Nanobody design against a YcfA-like protein

The target is a YcfA-like protein from Actinomycetes, possibly a single domain of it. Its binding site spans a loop, the helix that follows and the neighbouring strands. All structures and binding effects described here come from computation, and none was measured.

Target sequence: MGVNYPSMKSSDLLHILAHLGYIEDRRVGSHRRLKANGRPDLTFAFHDGQTVPPGLVRKILAKDVGLSEVEIREILK

Starting nanobody, with 115 residues: QVQLVESGGGLVQAGGSLRLSCAASGFLVSNYDMYWYRQAPGKEREWVAAIYTDGGPLEYADSVKGRFTISRDNAKNTVYLQMNSLKPEDTAVYYCYVADLGGYWGQGTQVTVSA

Predicted starting complex, target first:
Amino acid sequence: MGVNYPSMKSSDLLHILAHLGYIEDRRVGSHRRLKANGRPDLTFAFHDGQTVPPGLVRKILAKDVGLSEVEIREILK
Amino acid sequence: QVQLVESGGGLVQAGGSLRLSCAASGFLVSNYDMYWYRQAPGKEREWVAAIYTDGGPLEYADSVKGRFTISRDNAKNTVYLQMNSLKPEDTAVYYCYVADLGGYWGQGTQVTVSA
């Protein structure tokens, strides 16, 4: 059984990433770079309140961060 | 460098149709997931449609399902949004977006749907 990814606001996604230890270490215009110990760097160009579709939530959590399905289910619970 | 340029917006009566284009340069649209967003005055920028490289299903916001279709033409390096059965609430600036490569937005194209 796979993960059911929701859409969410960019602020909600950033909140999840903060829970994973991500901290914004640089911002140039709309581009934000996030870093976390033991996790890959992330770069985004999100506007506040932007809706993130399910496929993009999946890409960020599963591919960019590299979380397992178990970890993602726990976070999205 | 990465650039996205939207076109095809305009004024249209309710029930009408428009096709938006997003011409990309600096990358191939076949290689990256592509998105359409829109922003009405005083509102947050809202996701509309997504097309994925992994062959996954096209995705649409509930408010546009059945009326809008996203597609891409790799030979022209362009992504399209076909908008049918337009309603006044579809009035917004429409933006093309690539989440990869650090994230890039186009400058937008205005769509105005009159009653």

Residues are numbered sequentially along each chain, without an antibody numbering scheme. The nanobody's framework meets the target loop around His47 to Thr51, CDR2 faces the helix near target Gly55 and Arg58, and CDR3 reaches target His31, Phe46, Leu56 and Lys59. Each step mutates the nanobody and is compared with the template, the best design so far.

The first step changes Ala99 to Leu and Gly102 to Val. Ala99 rests against target Leu56, and the Gly102 backbone hydrogen-bonds to target His31. Predicted binding is greatly reduced, with no reliable placement on the target. Valine may restrict a backbone shape that glycine allows, though leucine could also contribute.

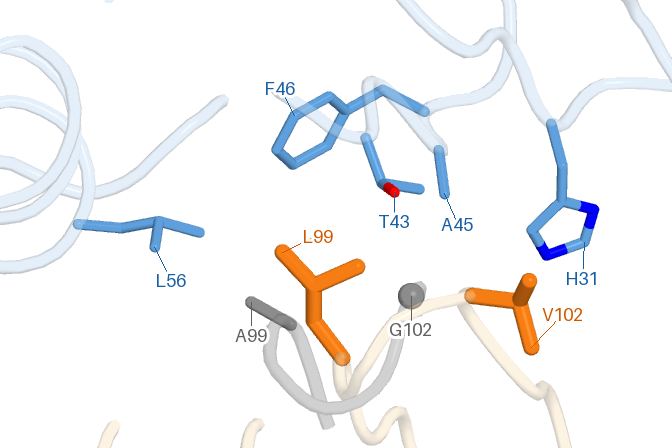
Gly102 to Val and Ala99 to Leu near target His31, Phe46 and Leu56, with old side chains gray, new ones orange and target residues blue. Here and below, any dashes link polar atoms that lie close in one sampled model; the description keeps to bonds found in a majority of the models.

The second step takes Asp33 to Met and Ala99 to Val, at positions that graze target Lys59 and contact target Leu56, respectively. This is expected to hurt badly, and the model finds no convincing complex. Losing a negative charge near the lysine is one possible cause.

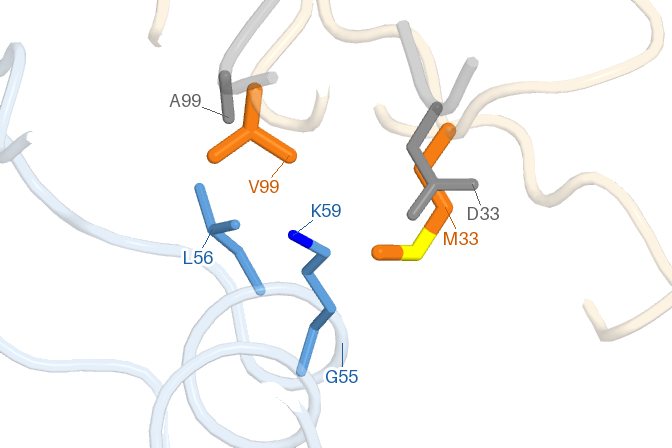
Ala99 to Val and Asp33 to Met beside target Gly55, Leu56 and Lys59.

Next come Tyr52 to Ile and Tyr97 to Val. Tyr52 lies against target Gly55 and hydrogen-bonds to its backbone, while Tyr97 leans on target Phe46. The pair is predicted to be very damaging, leaving the binding geometry uncertain. These shorter, branched side chains probably cannot replace the tyrosines' broad rings and hydroxyls.

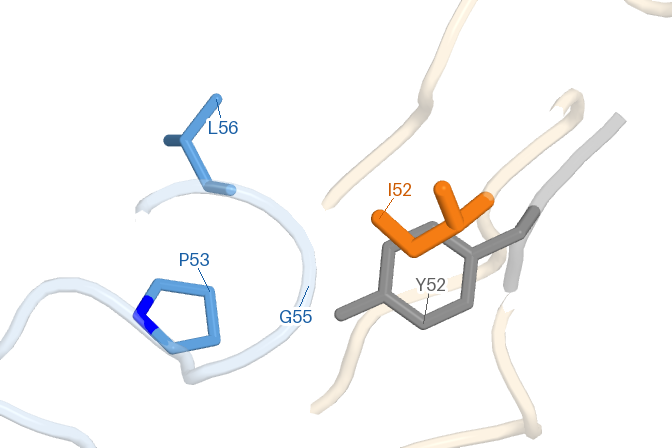
Tyr52 to Ile beside target Pro53, Gly55 and Leu56.

Step four combines Asp54 to Asn with Glu59 to Trp. Asp54 forms a salt bridge with target Arg58, and Glu59 touches target Pro54 while hydrogen-bonding to the Gly55 backbone. Predicted affinity falls sharply, and no dependable complex emerges. Removing two acids beside a positively charged helix may be responsible, as may tryptophan's bulk.

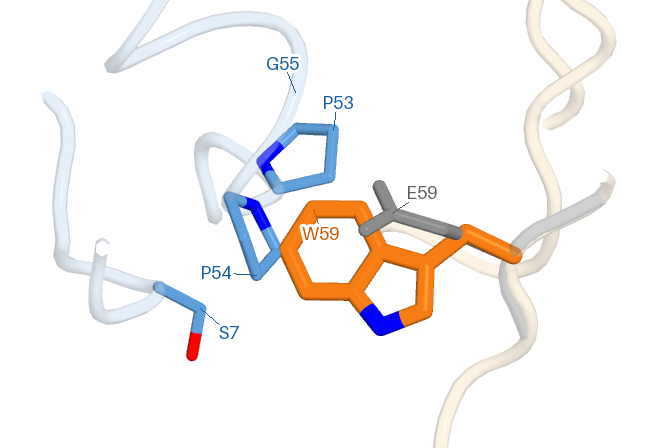
Glu59 to Trp near target Pro54 and Gly55, with the variant overlaid on the template's pose.

In step five, Asp33 to Glu accompanies Tyr52 to Trp, altering the light touch on target Lys59 and the bond to target Gly55. The mutations are expected to reduce affinity greatly, and the nanobody has no settled position. Since the charge is kept, the larger side chains or the missing hydroxyl are plausible causes.

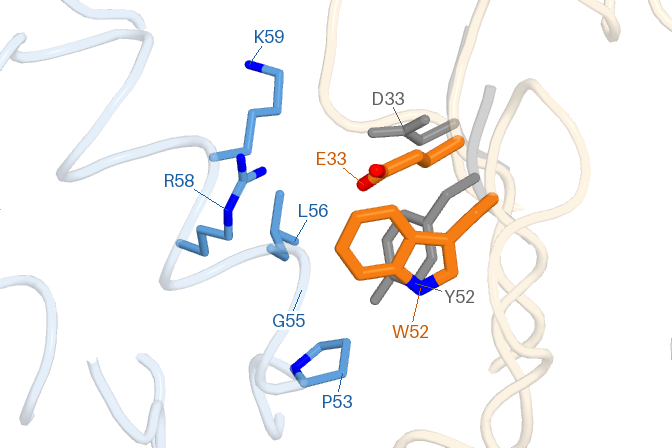
Tyr52 to Trp and Asp33 to Glu near target Gly55, Arg58 and Lys59.

Step six pairs Pro57 to Ile with Ala99 to Val. The proline has no lasting target contact, and the alanine meets target Leu56. Predicted binding is reduced, again without a trustworthy complex. Proline may help shape CDR2, but its role cannot be separated from the valine's.

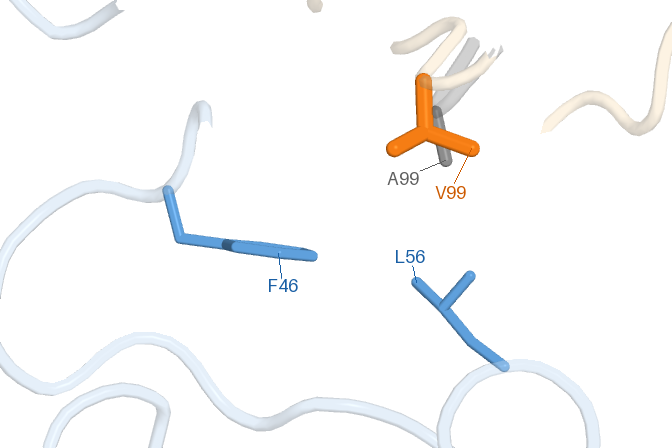
Ala99 to Val beside target Phe46 and Leu56.

Step seven makes Glu59 to Arg, at the contact with target Pro54 and Gly55, and Tyr104 to Asn, where the ring lies on target His31. The result is predicted to be highly damaging, and its placement is unreliable. Arginine cannot accept a backbone hydrogen bond as glutamate can, and asparagine offers less packing surface, so either could matter.

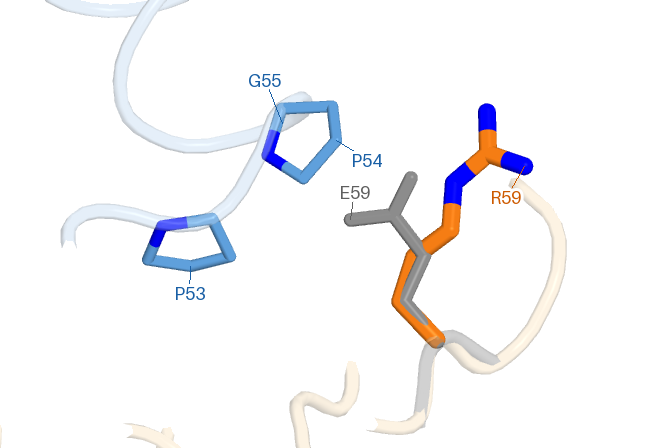
Glu59 to Arg near target Pro53, Pro54 and Gly55, superimposed on the template's pose.

Asp33 to Tyr and Tyr97 to Leu follow in step eight, replacing residues that brush target Lys59 and rest on target Phe46. They are expected to hurt severely, with no clear binding arrangement. The loss of either the acid or the ring-to-ring contact might explain this.

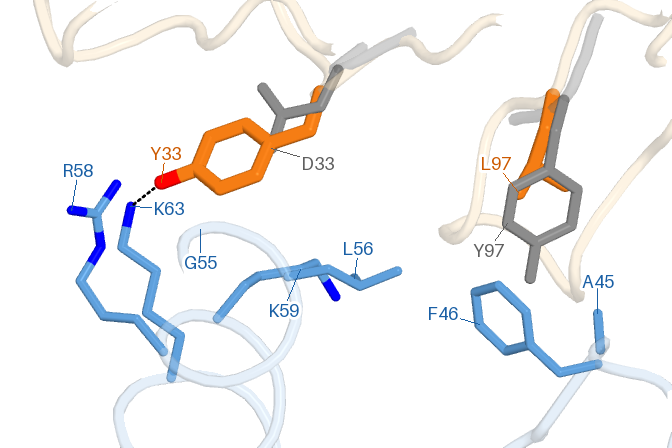
Tyr97 to Leu and Asp33 to Tyr near target Phe46 and Lys59.

Step nine introduces Glu59 to Met, Gly102 to Asp and Gly103 to Arg. The glutamate bonds to target Gly55, and both glycine backbones bond to target His31. Predicted binding drops steeply, and the model cannot place the nanobody with confidence. Added side chains may crowd the CDR3 turn, while methionine gives up the carboxylate.

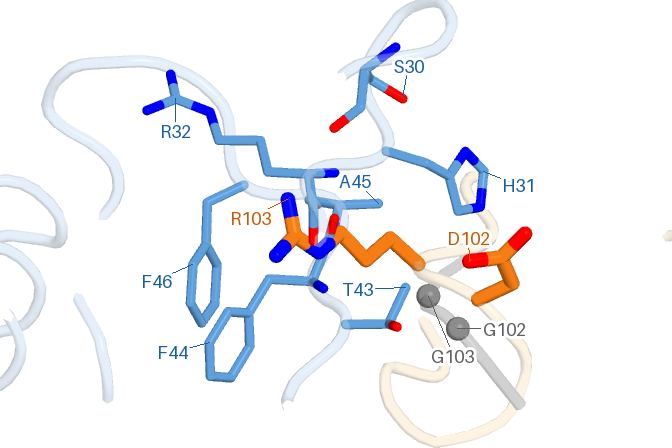
Gly103 to Arg and Gly102 to Asp around target His31, overlaid on the template's pose.

Step ten tries Tyr35 to Val with Glu59 to Leu. Tyr35 covers target Pro53 and Leu56, next to the Pro54 and Gly55 that Glu59 contacts. A large loss of affinity is predicted, with no credible complex. Leucine's inability to keep the hydrogen bond is one candidate reason, and valine's smaller surface another.

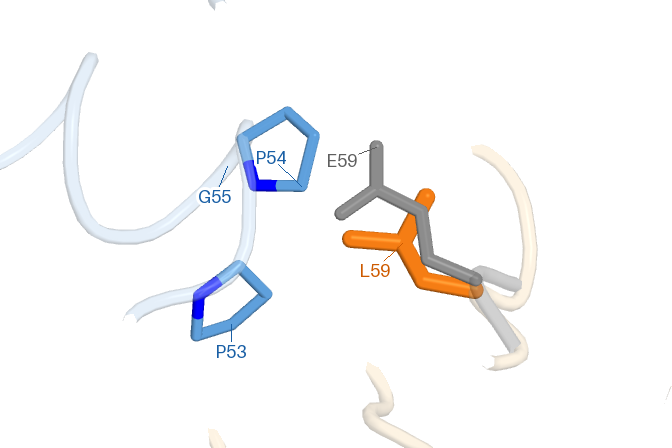
Glu59 to Leu near target Pro54 and Gly55, laid onto the template's pose.

Step eleven changes Ala99 to Tyr and Asp100 to Glu, where the alanine touches target Leu56 and the aspartate forms a salt bridge with target Lys59. Predicted binding is improved, and this becomes the template. Tyr99 nestles against target Phe46, Leu56 and Ile60 and hydrogen-bonds to the target's Thr43 backbone. Glu100 makes no persistent contact, and nanobody Trp105 loses its bond to target Ala45. Fuller coverage of the hydrophobic patch probably outweighs these losses, although neither mutation is tested alone.

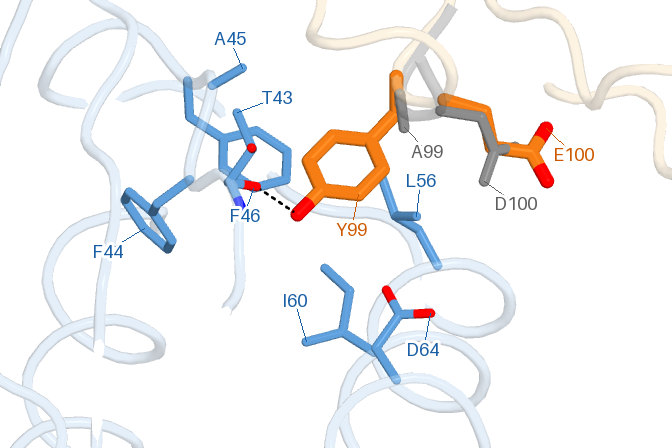
Ala99 to Tyr and Asp100 to Glu with target Thr43, Phe46, Leu56 and Ile60.

Step twelve brings Tyr35 to Ile, Asp54 to Glu and Gly56 to Asp. Tyr35 contacts target Pro53 and Leu56, Asp54 pairs with target Arg58, and Gly56 has no regular partner. Together they are expected to enhance affinity greatly, and all three join the template. Ile35 keeps only the Pro53 contact, Glu54 reaches target Lys63, and Asp56 takes over Arg58. In the framework, Trp47 gains packing and a hydrogen bond with target Ser7, and Arg45 gains a backbone bond to target Thr51, while Glu44 loses its salt bridge to target Lys9. Pairing two helix charges likely helps, and the smaller isoleucine may let the framework settle, but their shares are unknown.

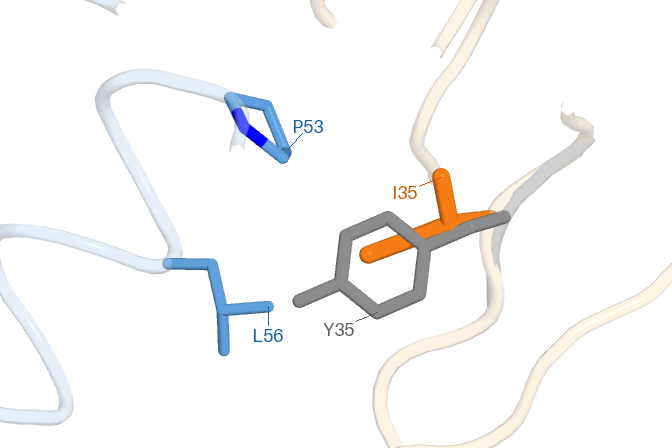
Tyr35 to Ile beside target Pro53 and Leu56.

Step thirteen takes Leu28 to Thr and Tyr99 to Val. Leu28 has no stable target contact, whereas Tyr99 now packs against target Phe46, Leu56 and Ile60. Predicted binding is reduced. Thr28 also stays clear, and Val99 misses Ile60, suggesting it is too short. Nanobody Tyr52 and Gly103 lose their hydrogen bonds, although Glu44 regains target Lys9.

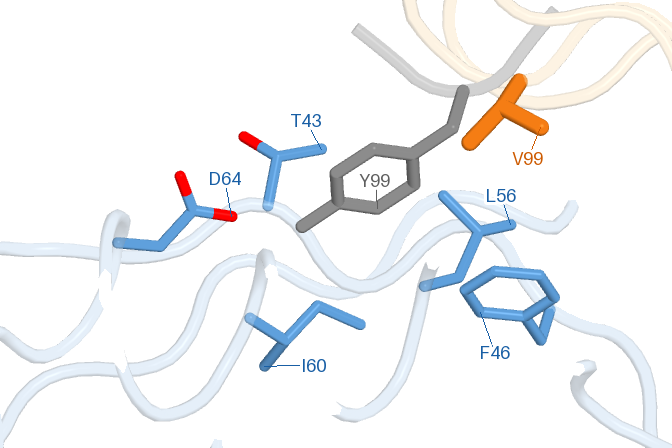
Tyr99 to Val near target Phe46, Leu56 and Ile60.

Step fourteen combines Ile35 to Tyr, Tyr99 to Trp and Gly103 to Glu, at the contacts with target Pro53, the hydrophobic patch and His31, respectively. This is predicted to be severely damaging, and no well-defined complex remains. Three enlarged side chains may overfill the interface, but none can be singled out.

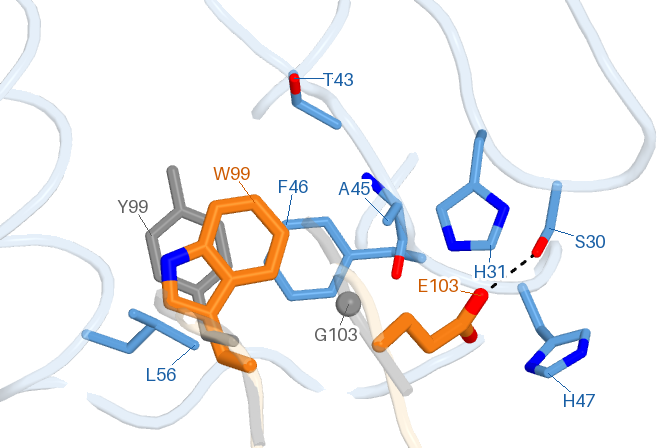
Tyr99 to Trp and Gly103 to Glu near target His31, Phe46 and Leu56.

In step fifteen, Glu59 to Asp comes with Tyr99 to Met, changing the residues on target Pro54 and Gly55 and on the hydrophobic patch. The pair is expected to hurt. Both replacements keep their predecessors' partners, and nanobody Ala50 adds a contact with target Pro53, so the contacts do not explain the decline.

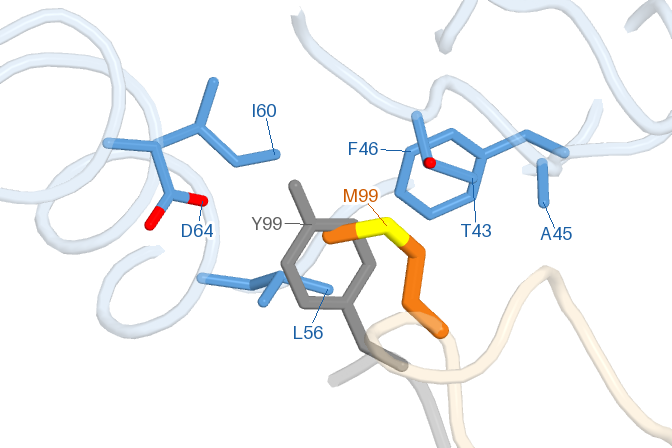
Tyr99 to Met with target Phe46, Leu56 and Ile60.

Step sixteen makes Tyr52 to Glu, at the bond to target Gly55, and Tyr99 to Trp, on the same hydrophobic patch. Predicted affinity is lower. Trp99 keeps the patch, adds target Phe44 and hydrogen-bonds to target Asp64. Glu52, however, only skims the helix, and nanobody Trp105 leaves target His47. Those losses may outweigh the larger ring's gains, so tryptophan's own effect remains open.

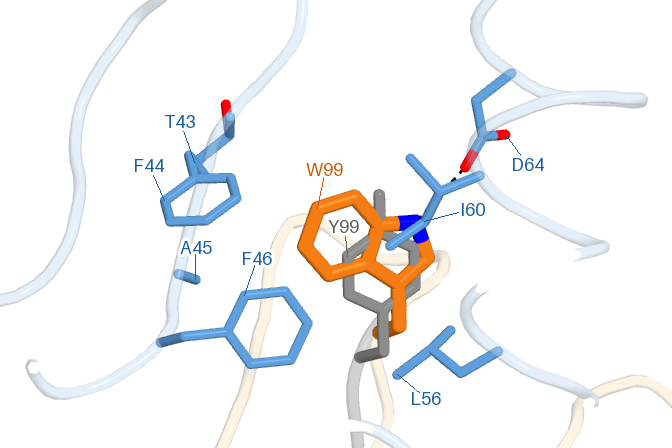
Tyr99 to Trp among target Phe44, Phe46, Leu56, Ile60 and Asp64.

Step seventeen introduces Tyr52 to Met, Glu59 to Asn and Gly103 to Leu. The first two positions bond to target Gly55, and the third to target His31. Predicted binding is much reduced. Met52 touches target Gly55 and Leu56 without a hydrogen bond, Asn59 keeps its bond but leaves target Pro54, and Leu103 hardly reaches His31. Nanobody Asp33 also loses a salt bridge to target Lys59. These weakened anchors probably add up.

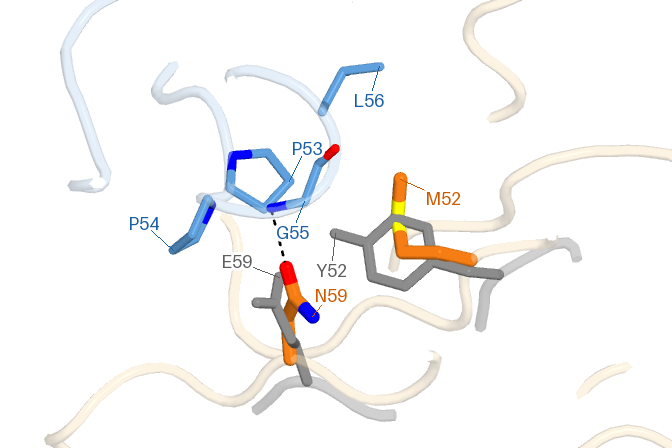
Tyr52 to Met and Glu59 to Asn beside target Pro54, Gly55 and Leu56.

Step eighteen changes Glu59 to Ile and Gly103 to Ile, where the old residues bond to target Gly55 and His31. It is expected to reduce affinity markedly, and the binding position becomes uncertain. Isoleucine cannot supply glutamate's hydrogen bond and may distort the glycine turn.

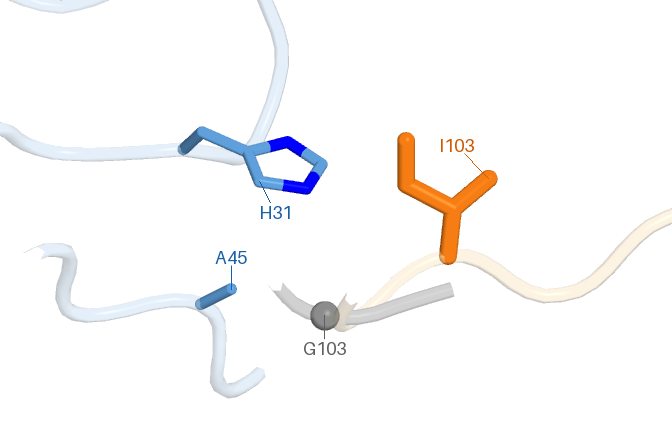
Gly103 to Ile near target His31 and Ala45, superimposed on the template's pose.

The best design is the template from step twelve, with a confidently modelled interface and far better predicted binding than the start. It carries Tyr35 to Ile, Asp54 to Glu, Gly56 to Asp, Ala99 to Tyr and Asp100 to Glu.

Its sequence is: QVQLVESGGGLVQAGGSLRLSCAASGFLVSNYDMIWYRQAPGKEREWVAAIYTEGDPLEYADSVKGRFTISRDNAKNTVYLQMNSLKPEDTAVYYCYVYELGGYWGQGTQVTVSA

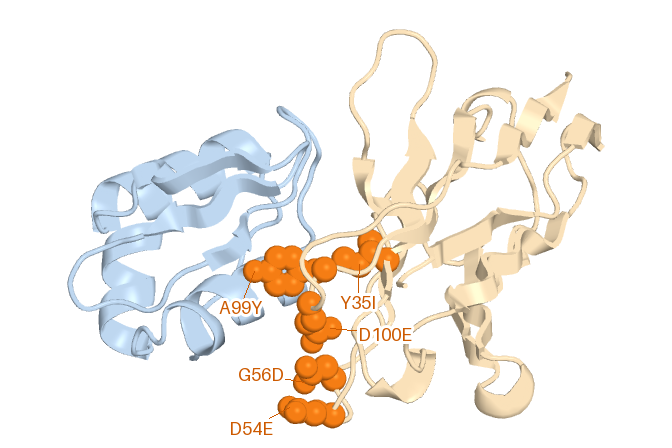
The whole final complex, with the target pale blue, the nanobody pale orange and side chains that differ from the start as orange spheres.

The predictions favor a nanobody that meets the target's basic helix with acids and covers the adjacent hydrophobic patch. In the best model, nanobody Asp56 pairs with target Arg58, Glu54 with target Lys63, and both Asp33 and Glu100 with target Lys59. Tyrosine at nanobody position 99 spans target Phe46, Leu56 and Ile60, while Tyr97 packs on Phe46 and bonds to the target's Ala45 backbone. Nanobody Ile35 offers a compact hydrophobic contact to target Pro53, and framework Tyr37, Arg45, Trp47 and Trp105 hold the target loop.

The predictions also favor keeping nanobody Tyr52 and Glu59 as hydrogen-bond partners for the target's Gly55 backbone, and Gly102 and Gly103 beside target His31. Every variant that replaces one of these, or Tyr97, has weaker predicted binding. Such replacements are best avoided, though each comes with other mutations and its individual cost remains an inference.